Biochemist: The target is bacterial ribosomal RNA large subunit methyltransferase E.

Target sequence: MTRGRDPDHFTRKAKKQGHVARSIYKLEEIDKRWKLLKKGDRVLDLGCSPGSWMQYAVEKVGPSGRVLGIDLKPVQATFPAHAEARVGDIYALDKATIGDSYDVVLSDMAPSTMGDHTTDALRSAGLAEQAIAIADSFCKTNGAMVVKVLEGGEINNLVILMRAMFDKVERLRPEATRTRSTEIFLVGLGRKARKV

Starting nanobody: QVQLVESGGGLVQAGGSLRLSCAASGSISNVLFQGWYRQAPGKQRELVATIVSRGDTDYADSVKGRFTISRDNAKNTVYLQMNSLKPEDTAVYYCRHVVFSGGRLEQYWGQGTQVTVSS

The two are predicted to dock like this:
């Protein structure tokens, strides 16, 4: 909340370890590839703490847009009026409270690493699946989704779910990703309209 | 609470067909997605077919063109029509529903039904 007396949260200055700077650059690369974030967009950031992706999204959507981040942990950054980081359980979201017409849904959630790649990949796939399920309720027709996952045997299940929800599903390993990291991002483009 | 009951599994000759059913007890609302998973001995559980809240479907590459998922909302039942079955399709098949219930994301699994395809 009162992390510092510096109100300028839009600077590119990394306020936390190099990890925060890398996180921002990952989303920037993804966004530039497919132009996901546009002025006026409504953005939902699932698991938004510490707020890195929110900082990027707020700049891209501008004051005519909206960015809502949800995390169990508070975000100590200050945001402009069109953005809010709310403490909440992403698995218990209420449409009446936060709405359900988001242009872009973002998830950069990862498990606490245990050092065992197989276990970490399974936990990551579970988090990604939950984010995809949440996006089903909150991503509007023609909207987009970005979700982080660690490479593993479960990724095909996630791709099947996303292809059922989106016109196109892409995979990307950003240049900012550490060489030893197995993270990739799944990008859903063109949220399909209701068939019935 | 929702309970899922699978039926329709069994032994079938290669080239044959089976239709799996997954009936949900209790009222189901706010369905996000439903799917059929399978797990062969020593293998990971894989999603083979899904139908999402808006009605679209998708399939694992290994079953495309042979399997069809459908649902009957009036009966709260999801089906998997399996045609041109191969020995490689032998597995325990599990039904899964993911829903918003009482403002929370909930998931339910069936108990599994064995499908055995003989050569």
């Amino acid at each position: 909340m009162t992390r510092g007396r510096d109100p300028d949260h839009f600077t590119r200055k990394a306020k936390k370890q190099g990890h925060v700077a890398r996180s921002i650059y990952k989303l920037e690369e993804i966004d530039k590839r497919w132009k996901l974030l546009k002025k006026g967009d409504r953005v939902l950031d699932l698991g938004c703490s510490p707020g890195s992706w929110m900082q990027y999204a707020v700049e891209k959507v501008g004051p005519s847009g909206r960015v809502l981040g949800i995390d169990l942990k508070p975000v100590q950054a200050t945001f402009p009026a069109h953005a809010e980081a709310r403490v909440g359980d992403i698995y218990a979201l209420d449409k009446a409270t936060i709405g359900d017409s988001y242009d872009v849904v973002l998830s950069d959630m990862a498990p606490s690493t245990m050092g065992d790649h197989t276990t970490d990949a399974l936990r990551s796939a579970g988090l990604a699946e939950q984010a995809i399920a949440i996006a089903d309720s909150f991503c509007k027709t023609n909207g987009a989704m970005v979700v982080k996952v660690l490479e593993g045997g479960e990724i095909n299940n996630l791709v099947i779910l996303m292809r059922a929800m989106f016109d196109k599903v892409e995979r990307l390993r950003p240049e900012a990703t550490r060489t030893r990291s197995t993270e990739i991002f799944l990008v859903g483009l063109g949220r399909k309209a209701r068939k019935v | 609470q929702v309970q899922l009951v699978e039926s329709g599994g069994g032994l079938v000759q290669a080239g044959g067909s089976l239709r799996l059913s997954c009936a949900a007890s209790g009222s189901i609302s706010n369905v996000l997605f439903q799917g059929w998973y399978r797990q062969a001995p020593g293998k990971q559980r894989e999603l083979v077919a899904t139908i999402v809240s808006r009605g679209d479907t998708d399939y694992a590459d290994s079953v495309k063109g042979r399997f069809t998922i459908s649902r009957d909302n009036a009966k709260n039942t999801v089906y998997l029509q399996m045609n041109s079955l191969k020995p490689e399709d032998t597995a325990v098949y599990y039904c899964r529903h993911v829903v918003f219930s009482g403002g929370r994301l909930e998931q339910y699994w069936g108990q599994g039904t064995q499908v055995t395809v003989s050569s």

Structural biologist: Every structure and outcome here is computed, and none is measured in a lab.

Biochemist: Numbering sequentially along each chain, what do the nanobody substitutions D56I and R96Y do together?

Structural biologist: They are predicted to weaken binding greatly. In the baseline, our best design so far, CDR2's Asp56 forms a salt bridge with target Lys195, and CDR3's Arg96 forms one with target Glu129. Neither replacement is charged, and the variant has no reliable pose. Either change could be responsible.

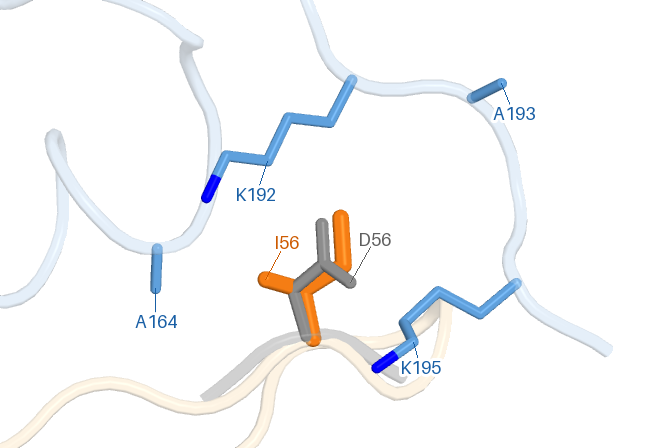
D56I overlaid on the baseline pose near target Lys192 and Lys195, with the old side chain gray, the new one orange and target residues blue. Dashes in these pictures mark polar contacts in a single prediction; the text counts only contacts that most of the models share.

Biochemist: What about F33V with S53Y?

Structural biologist: This pair is predicted to impair binding severely. Phe33 in CDR1 rests against the target's helical Glu129, Ala133 and Leu161, while Ser53 in CDR2 hydrogen-bonds to target Asp136. The placement becomes uncertain. Valine might leave a gap or tyrosine might crowd its neighbors.

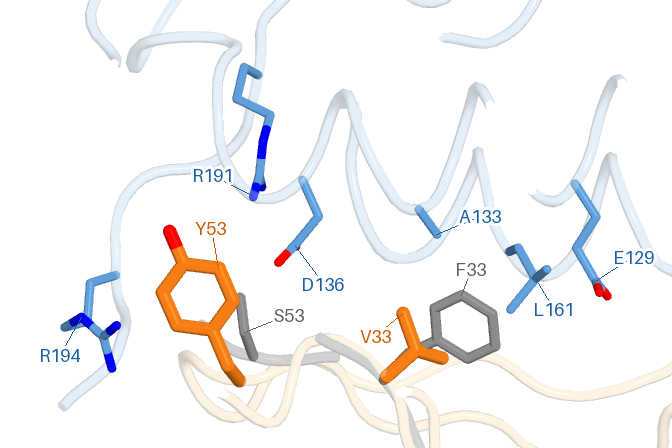
F33V and S53Y overlaid on the baseline pose, with target Glu129, Ala133, Asp136 and Leu161.

Biochemist: And R54W alone?

Structural biologist: It is predicted to weaken binding sharply, with no dependable pose. CDR2's Arg54 hydrogen-bonds to target Thr141 and the backbone of target Lys192. Although it sits near the like charge of target Arg191, its reach and hydrogen-bond donors seem to suit this loop better than a rigid ring.

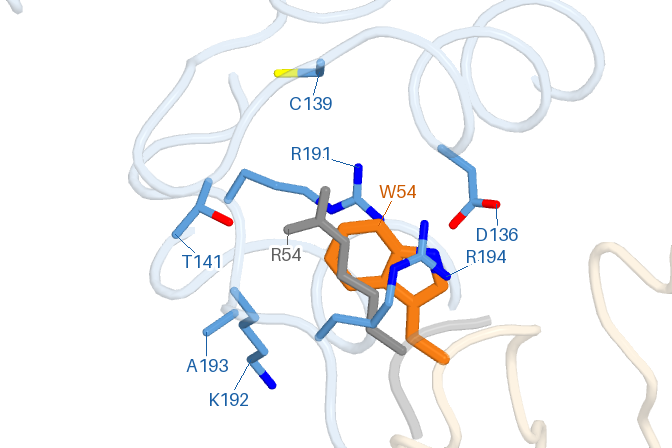
R54W beside target Thr141, Arg191, Lys192 and Arg194.

Biochemist: How does F33L with G55Q fare?

Structural biologist: The combination is predicted to impair binding heavily. Leucine replaces the broad ring facing the target helices, and glutamine adds a side chain where CDR2's Gly55 only grazes target Lys195. The complex is too uncertain to show which matters.

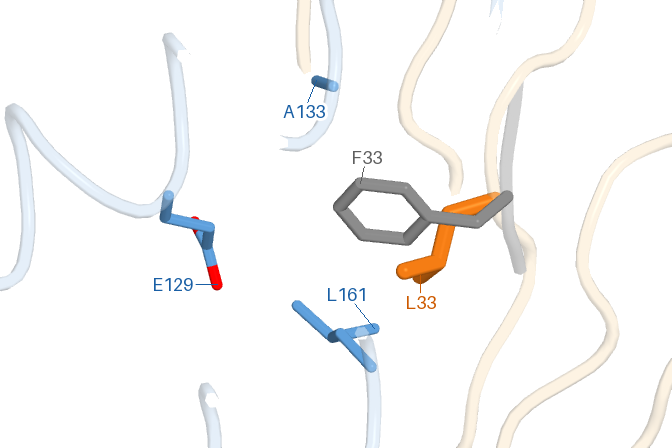
F33L overlaid on the baseline pose, with target Glu129, Ala133 and Leu161.

Biochemist: Suppose F33L comes with D58L instead?

Structural biologist: That too is predicted to weaken binding greatly, leaving no trustworthy arrangement. CDR2's Asp58 lies against target Ile160 and Ala164 and forms a salt bridge with target Arg163. Leucine cannot pair with that charge, though the loss of the nanobody's Phe33 may also contribute.

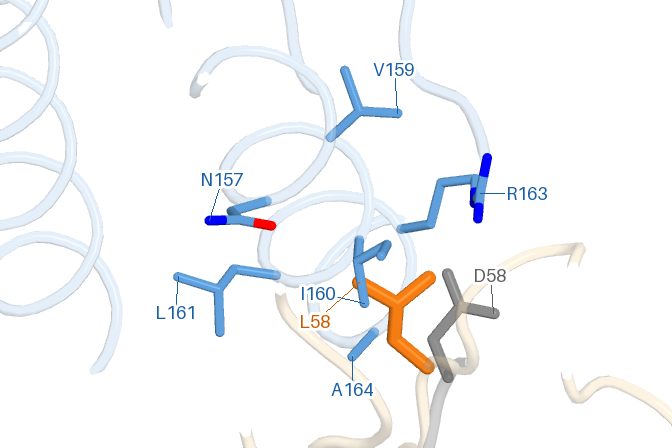
D58L overlaid on the baseline pose, with target Ile160, Arg163 and Ala164.

Biochemist: What does D58T do by itself?

Structural biologist: It is predicted to impair binding severely, and the nanobody has no clear placement. Threonine is polar but neutral, as well as branched. With no second substitution involved, I infer that this position benefits from an acid opposite target Arg163.

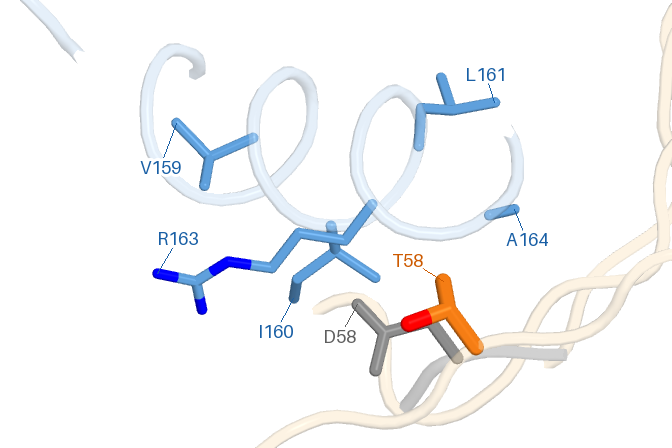
D58T near target Ile160, Arg163 and Ala164.

Biochemist: What happens with G55M?

Structural biologist: Methionine is predicted to weaken binding drastically, without a credible pose. Glycine's faint contact with target Lys195 hardly explains that. Perhaps CDR2 needs the backbone angles that glycine permits, or has little room here.

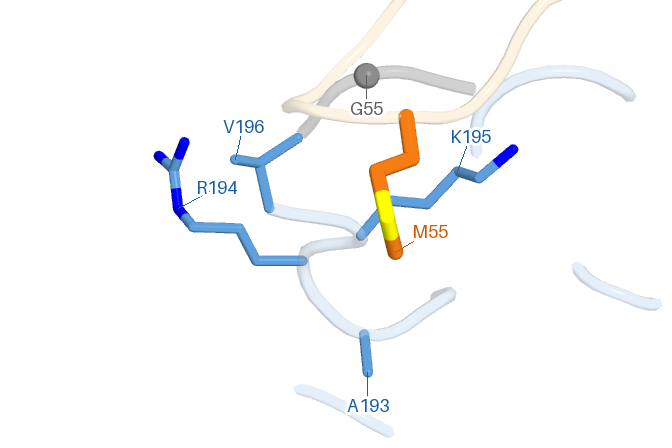
G55M overlaid on the baseline pose, with target Arg194 and Lys195.

Biochemist: And D56Y together with F100Y?

Structural biologist: They are predicted to impair binding greatly. A bulky ring replaces Asp56 beside target Lys192 and Lys195, and a hydroxyl is added to CDR3's Phe100, which lightly brushes target Leu93 and Ser137. No reliable complex emerges, and the two effects cannot be separated.

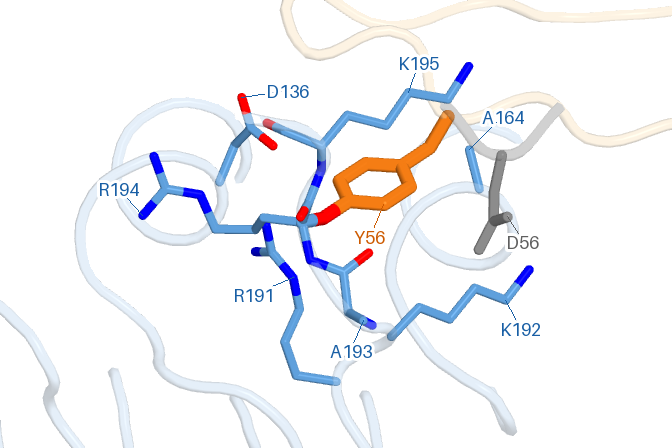
D56Y beside target Lys192, Arg194 and Lys195.

Biochemist: How does the trial of L105E turn out?

Structural biologist: Glutamate is predicted to weaken binding sharply, leaving the pose unresolved. CDR3's Leu105 nestles against target Tyr91, Gln130 and Ala133, and shares a backbone hydrogen bond with that tyrosine. Burying a charge on this fairly nonpolar patch is probably costly.

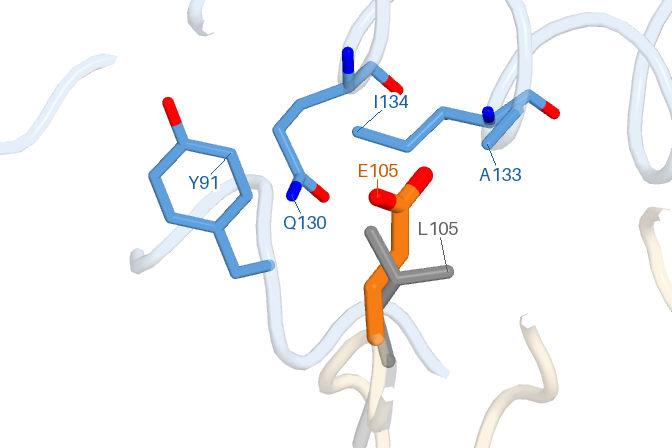
L105E overlaid on the baseline pose, with target Tyr91, Gln130 and Ala133.

Biochemist: What about L32E, in CDR1?

Structural biologist: It is also predicted to impair binding heavily. Leu32 covers target Ala133, whose methyl group offers a carboxylate nothing. Repulsion from the target's nearby Asp136 is plausible too, but the variant's position is too doubtful to tell.

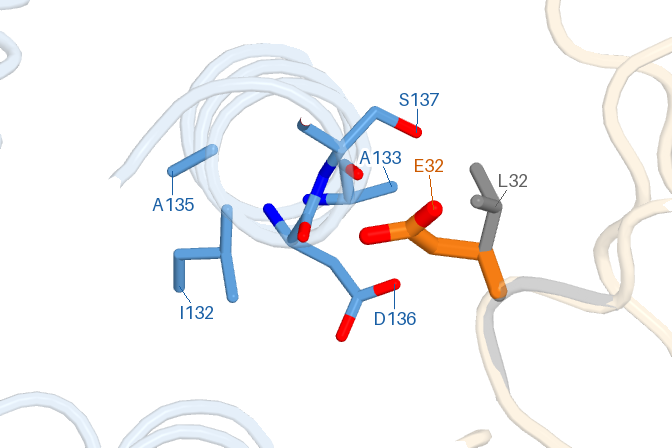
L32E overlaid on the baseline pose, with target Ala133 and Asp136.

Biochemist: How does G55H compare with the baseline?

Structural biologist: Histidine is predicted to weaken binding greatly, again with no settled pose near target Lys195. Two quite different side chains now give the same result on their own, which suggests that CDR2 depends on glycine's small size or flexibility.

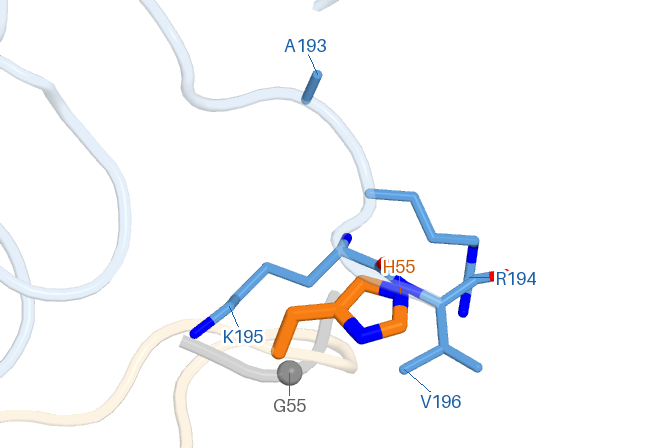
G55H overlaid on the baseline pose, with target Arg194 and Lys195.

Biochemist: What is the effect of R104S?

Structural biologist: It is predicted to impair binding severely, and the docking becomes unreliable. CDR3's Arg104 forms a salt bridge with target Asp89. Serine gives up both the charge and most of the side chain, so this trial cannot say which loss counts.

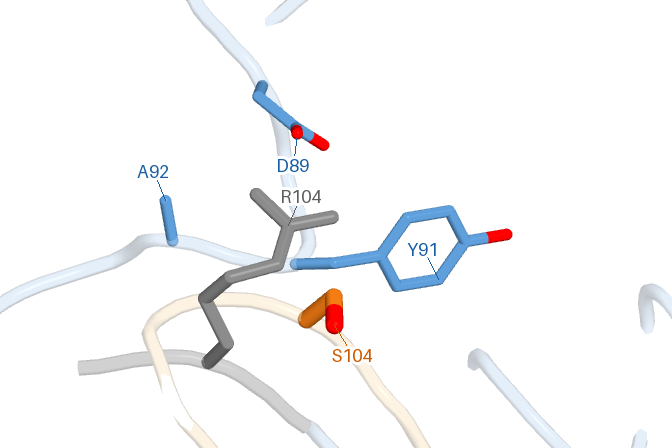
R104S near target Asp89, Tyr91 and Ala92.

Biochemist: And F100I?

Structural biologist: Isoleucine is predicted to weaken binding drastically, with no convincing placement. The nanobody's Phe100 only skims target Leu93 and Ser137, so those contacts explain little. A large, flat ring may help hold CDR3 in shape.

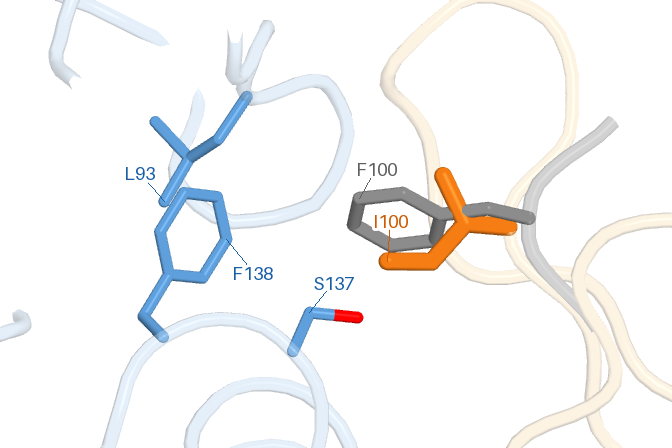
F100I overlaid on the baseline pose, with target Leu93, Ser137 and Phe138.

Biochemist: What does T50S do?

Structural biologist: That substitution is predicted to impair binding greatly. Thr50 in CDR2 presses against target Leu161, and serine keeps the hydroxyl but lacks the methyl. The methyl may complete a snug hydrophobic fit, though there is no dependable pose to check. The baseline is still the starting design.

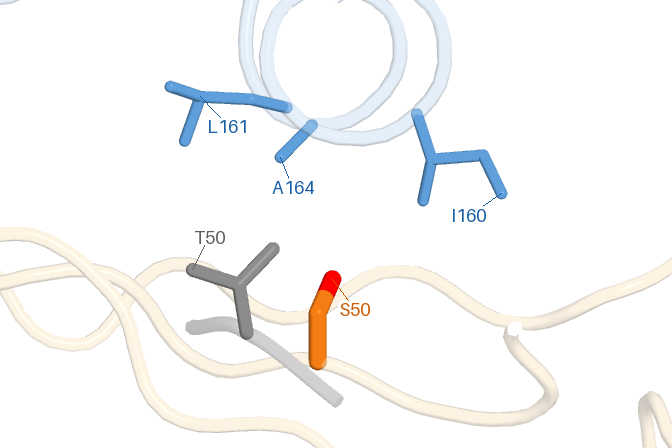
T50S near target Ile160, Leu161 and Ala164.

Biochemist: What about R104I?

Structural biologist: This one is predicted to improve binding, and it becomes the baseline. Ile104 gives up the salt bridge to target Asp89 and just brushes target Tyr91. Elsewhere, the nanobody's Gly103 gains a backbone hydrogen bond with target Leu93, while its Leu105 loses the one with target Tyr91. Its Phe100 settles against target Ser137, and its Arg54 against target Ala193. The charge is evidently dispensable, and I suspect isoleucine reseats CDR3 in a way serine cannot.

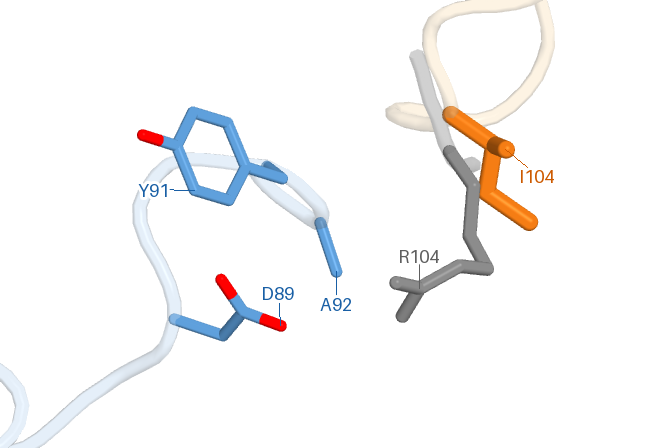
R104I near target Asp89, Tyr91 and Ala92.

Biochemist: From there, how does I104L fare?

Structural biologist: Leucine is predicted to weaken binding sharply, so isoleucine stays. Leu104 makes light contact with target Tyr91 and Ala92, which does not account for the drop. The two residues are isomers, so isoleucine's branch next to the backbone may be what shapes the loop.

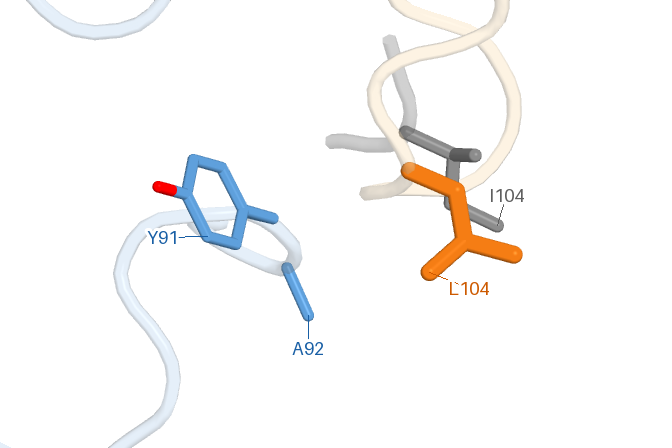
I104L beside target Tyr91 and Ala92.

Biochemist: And D56N?

Structural biologist: Asparagine is predicted to strengthen binding and joins the baseline. Asn56 stays against target Lys192 but loses the salt bridge to target Lys195, while the nanobody's Phe100 shifts from target Ser137 toward target Leu93. Those contacts offer no clear reason for the gain. A compact polar residue may be enough here, since the earlier isoleucine and tyrosine each came with another substitution and cannot be judged alone.

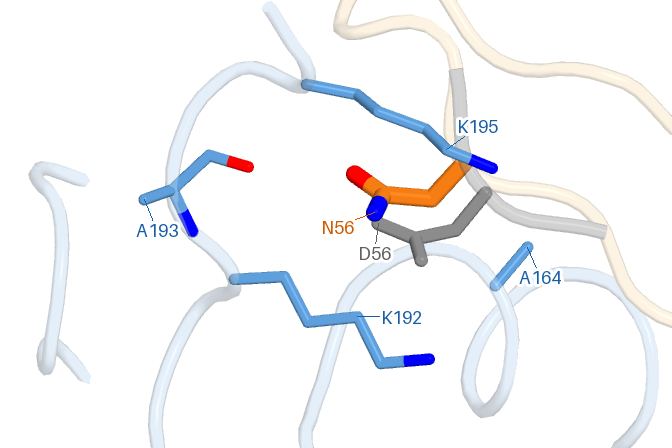
D56N beside target Lys192 and Lys195.

Biochemist: What do F100W and L105I do together?

Structural biologist: They are predicted to improve binding, and both are kept. Where Phe100 met target Leu93, Trp100 lies against target Lys95, Ser137 and Phe138 and hydrogen-bonds to the serine. Leu105 touched target Gln130 and Ala133 and had regained its backbone bond to target Tyr91. Ile105 lacks that bond and sits on target Ala133 and Ile134. The larger ring and the new hydrophobic contact could both help, but neither is tested alone.

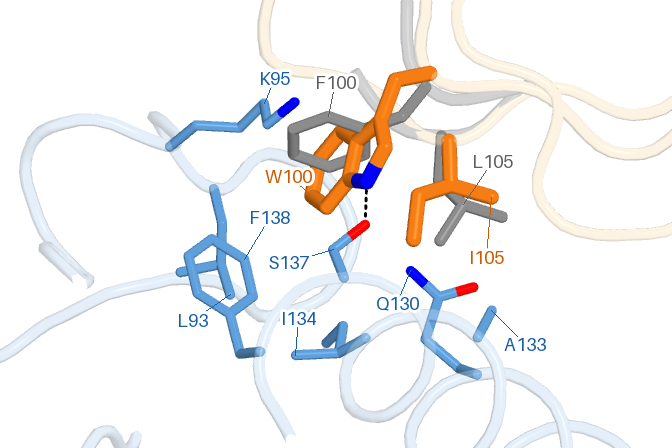
F100W and L105I with target Lys95, Ala133, Ile134, Ser137 and Phe138.

Biochemist: Which design is best overall?

Structural biologist: The one carrying D56N, F100W, R104I and L105I. It has a confidently modelled interface and is predicted to bind far better than the start.

Final nanobody: QVQLVESGGGLVQAGGSLRLSCAASGSISNVLFQGWYRQAPGKQRELVATIVSRGNTDYADSVKGRFTISRDNAKNTVYLQMNSLKPEDTAVYYCRHVVWSGGIIEQYWGQGTQVTVSS

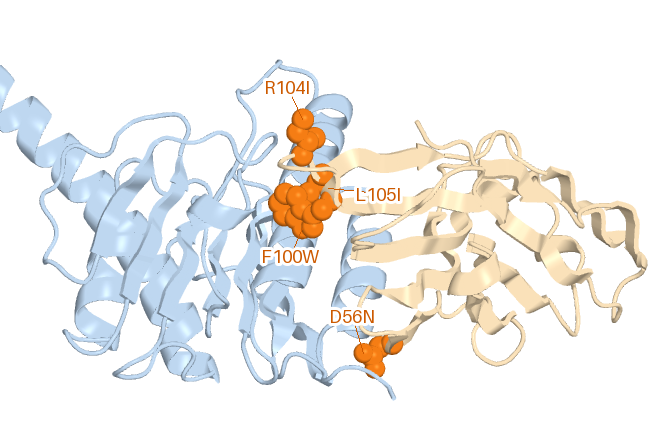
The whole final complex, with the target pale blue, the nanobody pale orange and the side chains that differ from the start as orange spheres.

Biochemist: So what does this target want from a binder?

Structural biologist: The predictions favor nonpolar cover for the target's helical Ala133, Ile134 and Leu161, supplied by the nanobody's Leu32, Phe33, Thr50 and Ile105, along with framework Leu47. In CDR3 they favor isoleucine at 104 and a large aromatic at 100, with tryptophan reaching target Ser137 and Phe138.

Around that core, the best design keeps Asp58 paired with target Arg163, Arg96 with target Glu129, Ser53 with target Asp136 and Arg54 with target Thr141. Nanobody positions 33, 53 and 96 change only in pairs, so their individual importance is less certain. Glycine is favored at 55 and asparagine at 56, and the starting salt bridges to target Asp89 and Lys195 appear expendable.

The predictions argue against acids at nanobody positions 32 and 105, tryptophan at 54, added bulk at 55, losing the acid at 58, isoleucine at 100, and serine at 104. Even the conservative T50S and I104L are predicted to weaken binding greatly, so side-chain shape seems to matter as much as chemical class.